Designing a minibinder against a fungal YCII-related domain

The target is a YCII-related domain-containing protein from the fungal family Fomitopsidaceae, and the sequence used here may represent a single domain of it. The site combines one face of a helix with a neighbouring strand and loop. Every structure and outcome described is computed, and no binding has been measured.

Target sequence: MALQPISGTVTAHEAGPHVQLSGSRSDSSVMRKQRSPKMSQANLTLSYYVWAPDSKAGDVAQKRQAILAEHTEWITARRADGSVLYGGAILAKDVKLPLASNPEIAGTILIVKADSQEAARKLVEQEPYYKAGVWDTSDIKVAPVLSRA

Starting binder, a helical design of 76 residues: SKEKERQIRYAVQQFAENLEFAIRVEGLDGKDAYKAHRRFRRELKKKNPDKADFIKRLFKKAEEQLKEILKEKERQ

Backbone model:
């Protein structure tokens, strides 16, 4: 599926006064006698943010390497069926591009499409890193995200 | 159909990007990268038997790109 949301962040709730781009104060039809104000919500997408830090166990790097190909296949399949909209490696420290070497990985971030927060958590539990103990499963955060399409 | 071919091309492009990320960022070695490449090709052909030649051509290009990525990594 296409990754369309411009703002993938889950940062602060609305900051200050709304302009007409989000419909948070009003949708555009309120000011102009439009046909249907419900059309303004058609631009909202609901997804789920997943923050999955790596386990602190001393063997996590070896575990990650051992399951990495399976993780790559899982991500590819979930991007193809639209259930994962974005995936990335959380880094232990800042880097510059282009990379000169493999950076130190601290975890995984995903944006997932699901019917509920519980469904999103169940999807996360299927991830090879979850099953293999690469992630610190007690510290995984899953939260709903609204964004503009 | 042309829509089916577009979907297949997109899938191969996404796989290639994910594989490169695994190599450059997450440290996937070349042996496992080729294994994943061959498995994905096989599964895609299974799902799309009427497009086997199209898929073969796409994966030939994808394999060339994979070889270049791995050659770059060896020099680092």
């Amino acid at each position: 599926m296409a990754l369309q949301p411009i703002s993938g962040t889950v940062t602060a709730h609305e900051a200050g006064p709304h302009v007409q781009l989000s419909g948070s104060r009003s949708d555009s039809s309120v000011m102009r006698k439009q046909r249907s104000p419900k059309m303004s919500q058609a631009n909202l997408t609901l997804s789920y943010y997943v923050w999955a830090p790596d386990s602190k166990a001393g063997d996590v790097a070896q575990k990650r390497q051992a399951i990495l190909a399976e993780h790559t296949e899982w991500i590819t399949a979930r991007r193809a069926d639209g259930s994962v909209l974005y995936g990335g490696a959380i880094l232990a420290k800042d880097v510059k591009l282009p990379l000169a070497s493999n950076p130190e990985i601290a975890g995984t971030i995903l944006i997932v499409k699901a019917d509920s927060q519980e469904a999103a958590r169940k999807l996360v539990e299927q991830e090879p890193y979850y099953k293999a103990g690469v992630w610190d499963t007690s510290d995984i955060k899953v939260a709903p995200v609204l964004s503009r399409a | 159909s042309k829509e089916k071919e577009r979907q297949i091309r997109y899938a191969v492009q996404q796989f290639a990007e994910n594989l490169e990320f695994a190599i450059r960022v997450e440290g996937l070695d070349g042996k496992d990268a080729y294994k994943a490449h061959r498995r994905f090709r096989r599964e895609l052909k299974k799902k799309n038997p009427d497009k086997a030649d199209f898929i073969k051509r796409l994966f030939k290009k994808a394999e060339e790109q994979l070889k270049e990525i791995l050659k770059e990594k060896e020099r680092q």

On the target, the helical part of the site runs from R64 to A80, the strand contributes G88 and A89, and the loop spans L99 to I105. The starting binder meets this surface mainly through its first two helices and the loop between them. Each step edits the incumbent, the best design so far, and is judged against it.

Step 1 combines I23A and L28G and is predicted to weaken binding. In the incumbent, binder I23 makes a backbone hydrogen bond to target N102, and L28, in the connecting loop, rests against target L68 and A69. The variant cannot be placed reliably. Both edits remove hydrophobic bulk, and glycine may also loosen the loop, but their effects cannot be separated.

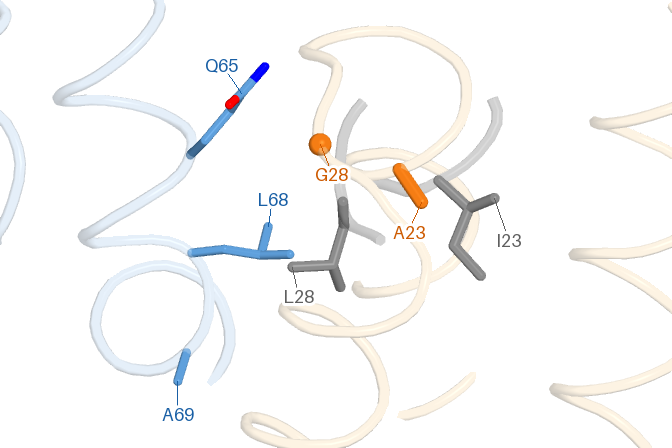
The L28G and I23A edits near target Q65, L68 and A69, with old side chains in gray, new ones in orange and target residues in blue. Each close-up shows one of several predicted models, with close polar atoms joined by dashes; the text follows the consensus of the predictions, so the two can differ.

Step 2, F40Y in the second helix, leaves predicted binding about the same. Tyrosine lies against target T76 just as phenylalanine does, suggesting that the ring supplies the contact and the hydroxyl adds little. The incumbent keeps F40.

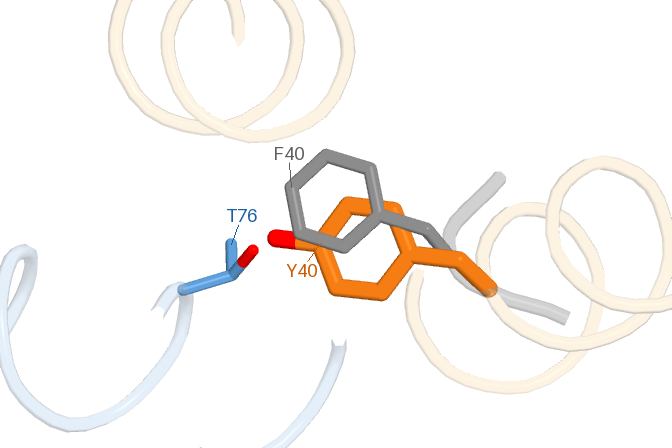
F40Y beside target T76.

In step 3, L28V is predicted to weaken binding. Valine still reaches target L68 but loses A69, and the binder shifts. New contacts, including a salt bridge from binder R39 to target E70, do not compensate. The shorter side chain probably covers this hydrophobic patch less well.

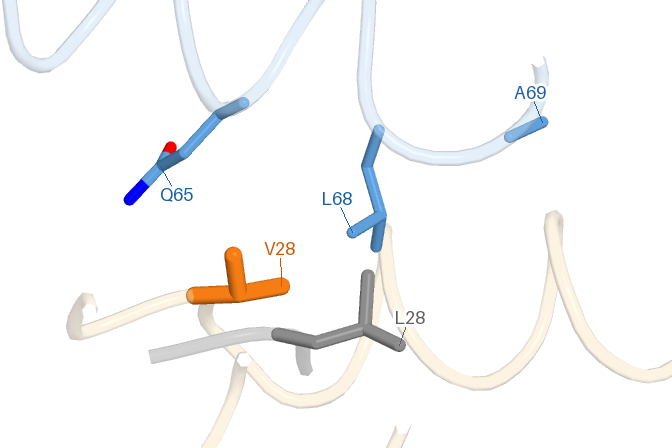
L28V with target Q65, L68 and A69.

Weaker binding is also predicted for step 4, which pairs I23T with R24M in the first helix. Both original residues hydrogen-bond to target N102 through the backbone. M24 keeps that bond, whereas T23 only grazes N102. Position 23 is thus a plausible source of the loss, although the pair does not isolate it.

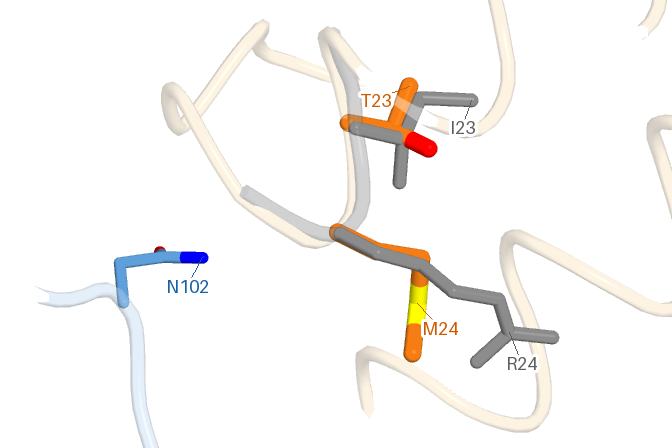
R24M and I23T near target N102, with the old binder overlaid on the new pose.

Step 5 introduces A36D in the second helix and is predicted to strengthen binding. Alanine scarcely reaches target E73, whereas aspartate hydrogen-bonds to target T76, whose hydroxyl suits a short polar partner. Binder L28 also gains target T72, and binder D32 meets target A69. Binder E26 exchanges its bonds to target R64 and Y129 for one to H71. The benefit may come from this wider adjustment as well as the new bond. A36D enters the incumbent.

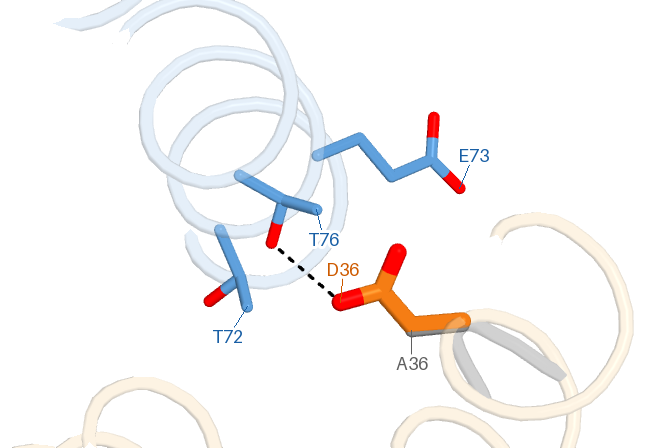
A36D with target T72, E73 and T76, with the old binder overlaid on the new pose.

In step 6, F21L is predicted to weaken binding sharply. The ring of F21, in the first helix, lies over target G88 and A89, and with leucine no dependable pose emerges. Such small target residues leave the strand surface exposed, which probably suits a broad, flat ring.

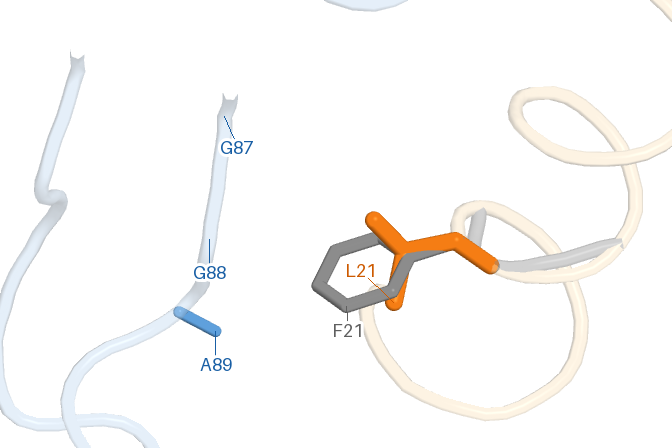
F21L near target G87, G88 and A89, with the variant overlaid on the earlier pose.

Step 7, V25M, likewise brings a large predicted weakening. V25, near the end of the first helix, sits against target P103, while the methionine variant has no well-defined placement. Since both residues are hydrophobic, the likely difficulty is fitting a longer, flexible chain against the target loop.

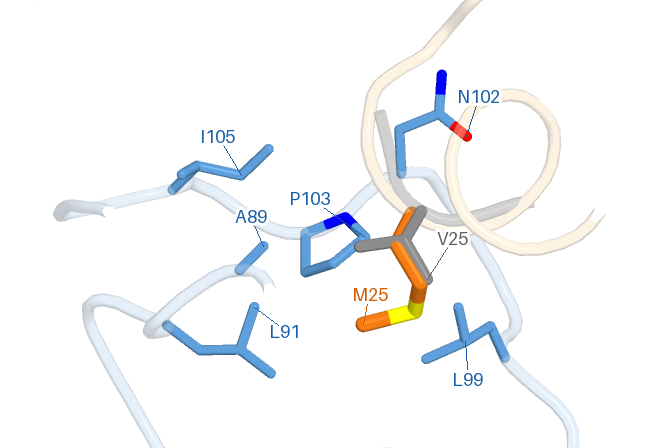
V25M among target A89, L91, L99, N102, P103 and I105.

With L28W in step 8, binding is predicted to weaken greatly. Leucine now touches target L68, A69 and T72, and tryptophan leaves the pose uncertain. Read alongside the valine result, this suggests that the patch needs a side chain of intermediate size.

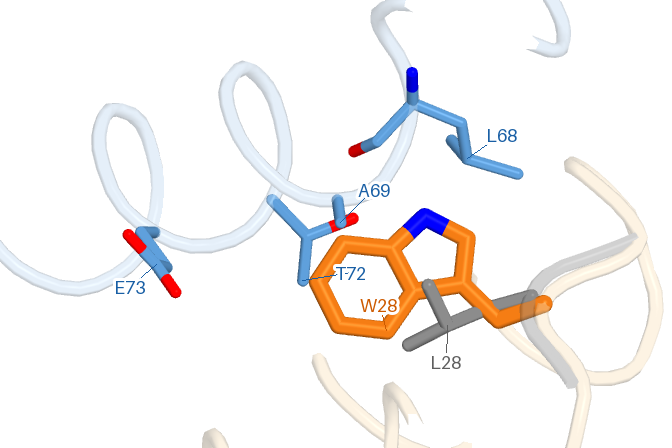
L28W near target L68, A69, T72 and E73, with the variant overlaid on the earlier pose.

Step 9 makes E26Q, at the end of the first helix, and is predicted to weaken binding severely. Glutamine retains the contact with target L68 and the hydrogen bond to H71, but loses I105. That modest change hardly explains the outcome. The missing negative charge, near target R64 and H71, may matter more.

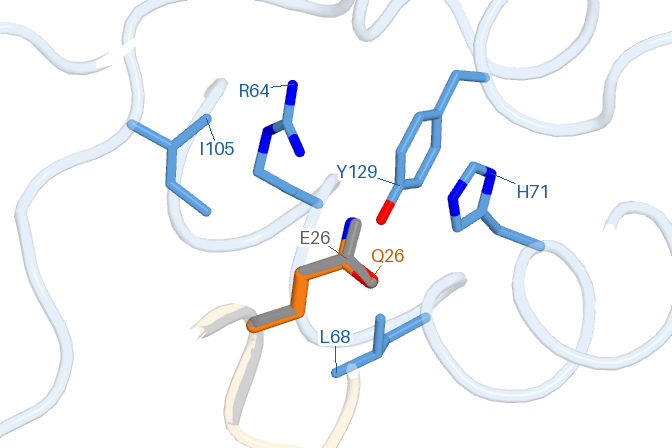
E26Q with target R64, L68, H71, I105 and Y129.

For F21I in step 10, the prediction is again much weaker binding. The ring's contact with target G88 and A89 gives way to an unresolved pose. As neither leucine nor isoleucine substitutes for phenylalanine, hydrophobicity alone appears insufficient here.

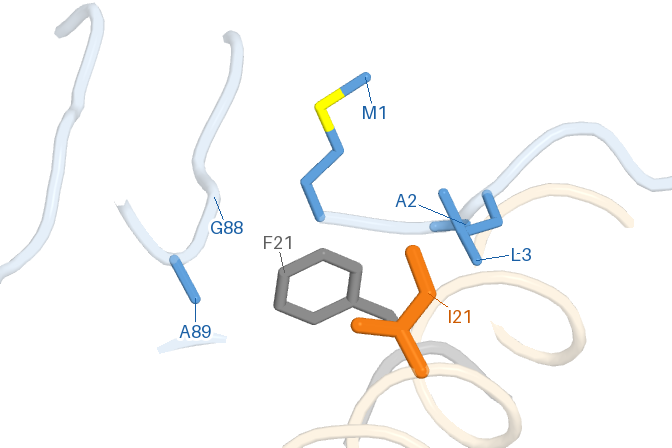
F21I with target M1, A2, L3, G88 and A89.

Step 11 applies I23T alone and is predicted to weaken binding markedly. The backbone bond to target N102 survives, but the binder moves, separating its L28 from target T72 and breaking the bond from its D36 to T76. A new hydrogen bond from binder Q14 to target R79 does not offset this. Isoleucine may support the binder's own fold, a role that smaller, polar threonine would fill poorly.

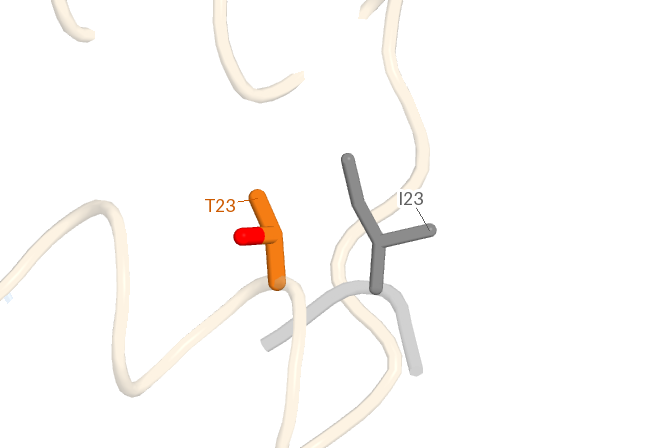
I23T, with no target residue close enough to be drawn.

In step 12, K35M in the second helix is predicted to weaken binding substantially. Neither lysine nor methionine holds a consistent target contact, so direct interactions do not explain the result. Elsewhere, binder L28 and D36 lose their links to target T72 and T76, and binder E26 turns from target H71 to R64. Removing a positive charge near target E73 may contribute.

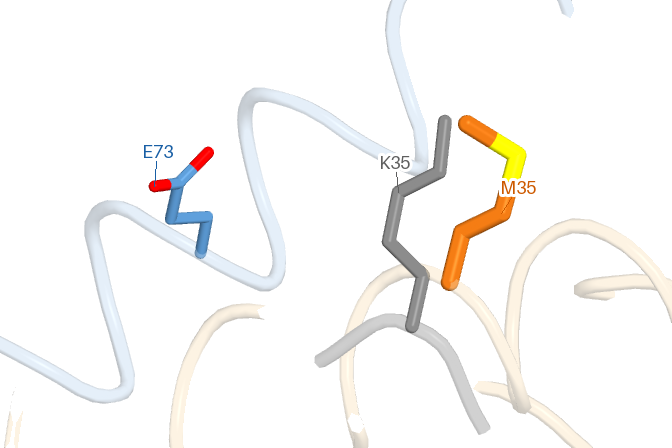
K35M near target E73.

Step 13, Q14L in the first helix, is predicted to weaken binding. Glutamine only brushes target R79, whereas leucine settles against R79 and A80. However, the pose moves, and binder L28 and D32 lose target T72 and A69. A closer fit at one end of the target helix seems to cost contact further along it.

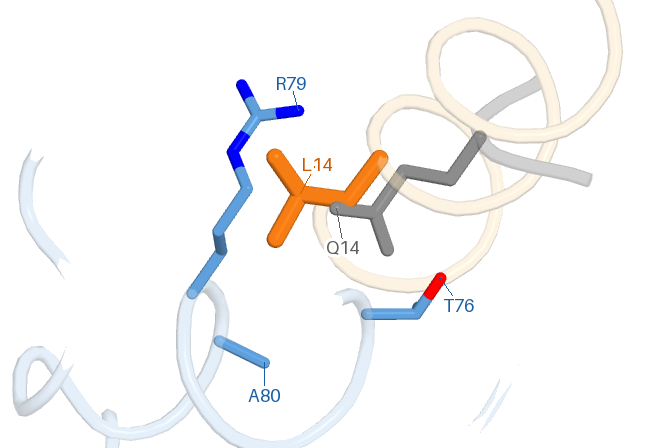
Q14L with target T76, R79 and A80.

Step 14 substitutes N18L, one helical turn further on, and a large weakening of binding is predicted. Asparagine touches target R79, while leucine spreads across I75, T76 and R79. Yet the hydrogen bonds from binder E26 to target H71 and from binder D36 to T76 disappear. Leucine may cover polar target groups without offering them a partner.

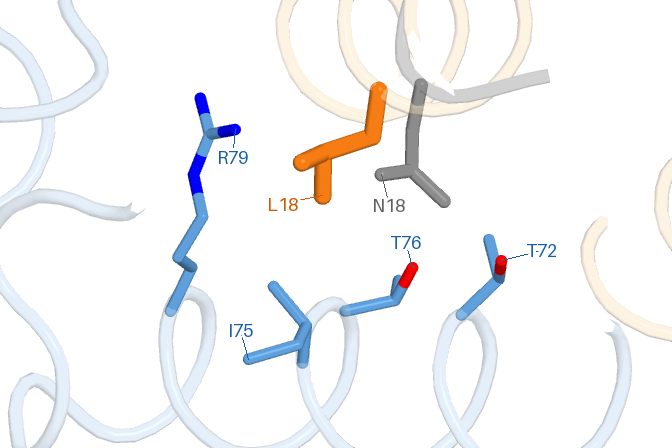
N18L with target T72, I75, T76 and R79.

F40K, in step 15, is predicted to weaken binding considerably. The ring's contact with target T76 is lost, lysine finds no stable replacement, and binder D36 also releases T76. Given that tyrosine is tolerated, this position appears to need a broad nonpolar surface that a flexible, charged chain cannot provide.

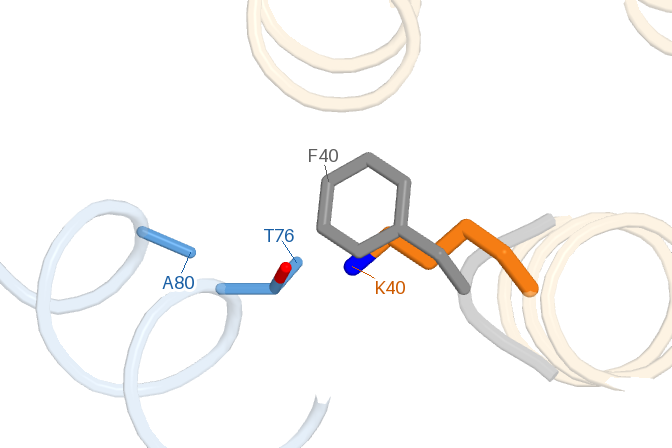
F40K near target T76 and A80.

In step 16, F15L in the first helix is predicted to strengthen binding. Leucine preserves the contact with target T76, and neighbouring binder Q14 now hydrogen-bonds to target R79 and lies against R79 and A80. The smaller side chain may let the helices approach more comfortably. The bonds from binder E26 to target H71 and from binder D36 to T76 lapse, so neither seems indispensable. F15L joins A36D in the incumbent.

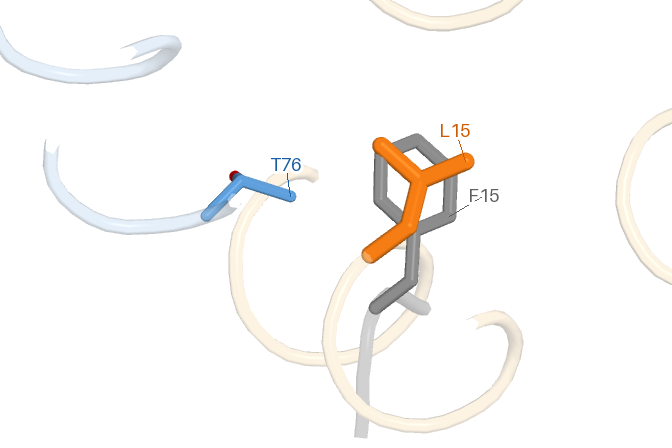
F15L beside target T76.

Step 17, Y10R in the first helix, produces no appreciable change in predicted binding. Tyrosine skims target R79 and A80, and arginine makes no lasting contact. In a shifted pose, binder E26 and D36 regain their hydrogen bonds, while binder Q14 loses its bond to target R79. These changes may roughly cancel, and the edit is not kept.

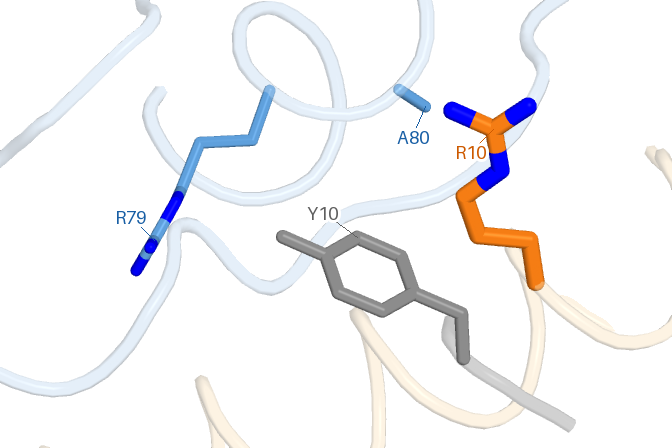
Y10R near target R79 and A80.

Step 18 couples Y10I with N18D and is predicted to strengthen binding. I10 gives up tyrosine's marginal contact. In this incumbent, N18 touches target I75 and hydrogen-bonds to T76 and the backbone of T72; D18 instead lies against T76 and R79 and forms a salt bridge with R79. The pose shifts, binder E17 loses its own bridge to that arginine, and binder E26 and D36 recover their hydrogen bonds. The new charge pairing is a plausible cause, but neither edit is tested alone. Both are retained.

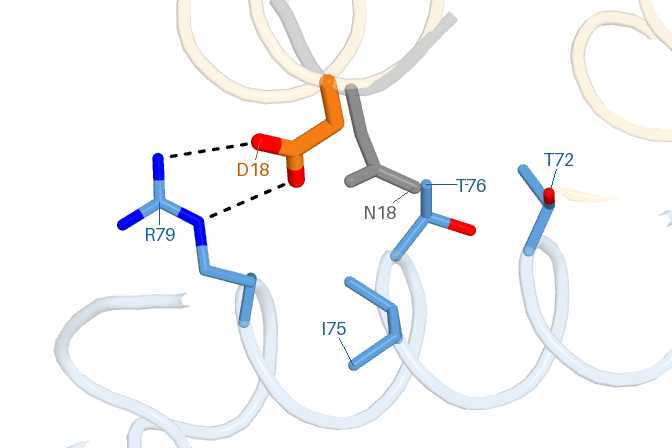
N18D with target T72, I75, T76 and R79.

The best design overall therefore carries Y10I, F15L, N18D and A36D. It has a confidently modelled interface and is predicted to bind far more strongly than the start.

Final binder: SKEKERQIRIAVQQLAEDLEFAIRVEGLDGKDAYKDHRRFRRELKKKNPDKADFIKRLFKKAEEQLKEILKEKERQ

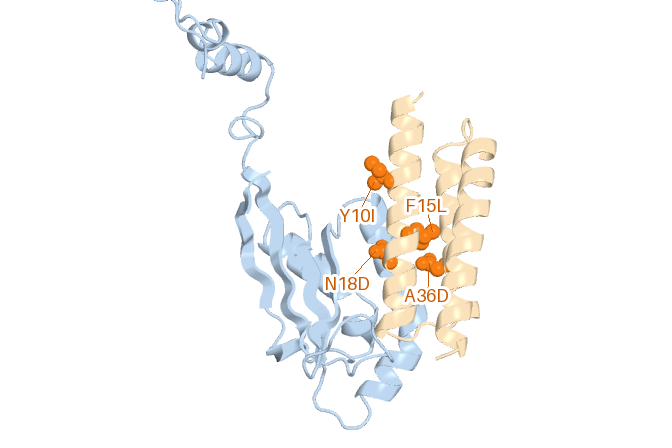
The whole final complex, with the target in pale blue, the binder in pale orange and side chains that differ from the start as orange spheres.

Against this target, the predictions favor hydrophobic side chains closely matched in shape to the surface: binder F21 over target G88 and A89, compact V25 against P103, and L28 across L68, A69 and T72. Around target T76, they favor leucine at binder position 15 and an aromatic ring at 40. Binder I23 and R24 hold target N102 through backbone bonds, with binder K73 also bonding to it.

Among polar positions, the predictions favor glutamate at binder position 26 near target H71 and R64, aspartate at 36 beside T76 despite the nearby like charge of E73, and glutamine at 14 facing R79. Aspartate at 18 also suits R79, though its support comes from a paired edit. Position 10 appears permissive, whereas I23 and K35 are best preserved even with little direct side-chain contact. The changes to avoid, on these predictions, are replacing the ring at 21 with an aliphatic chain, lengthening 25, resizing 28, neutralizing 26, placing lysine at 40, and putting leucine at 14 or 18, where added contact comes with weaker predicted binding.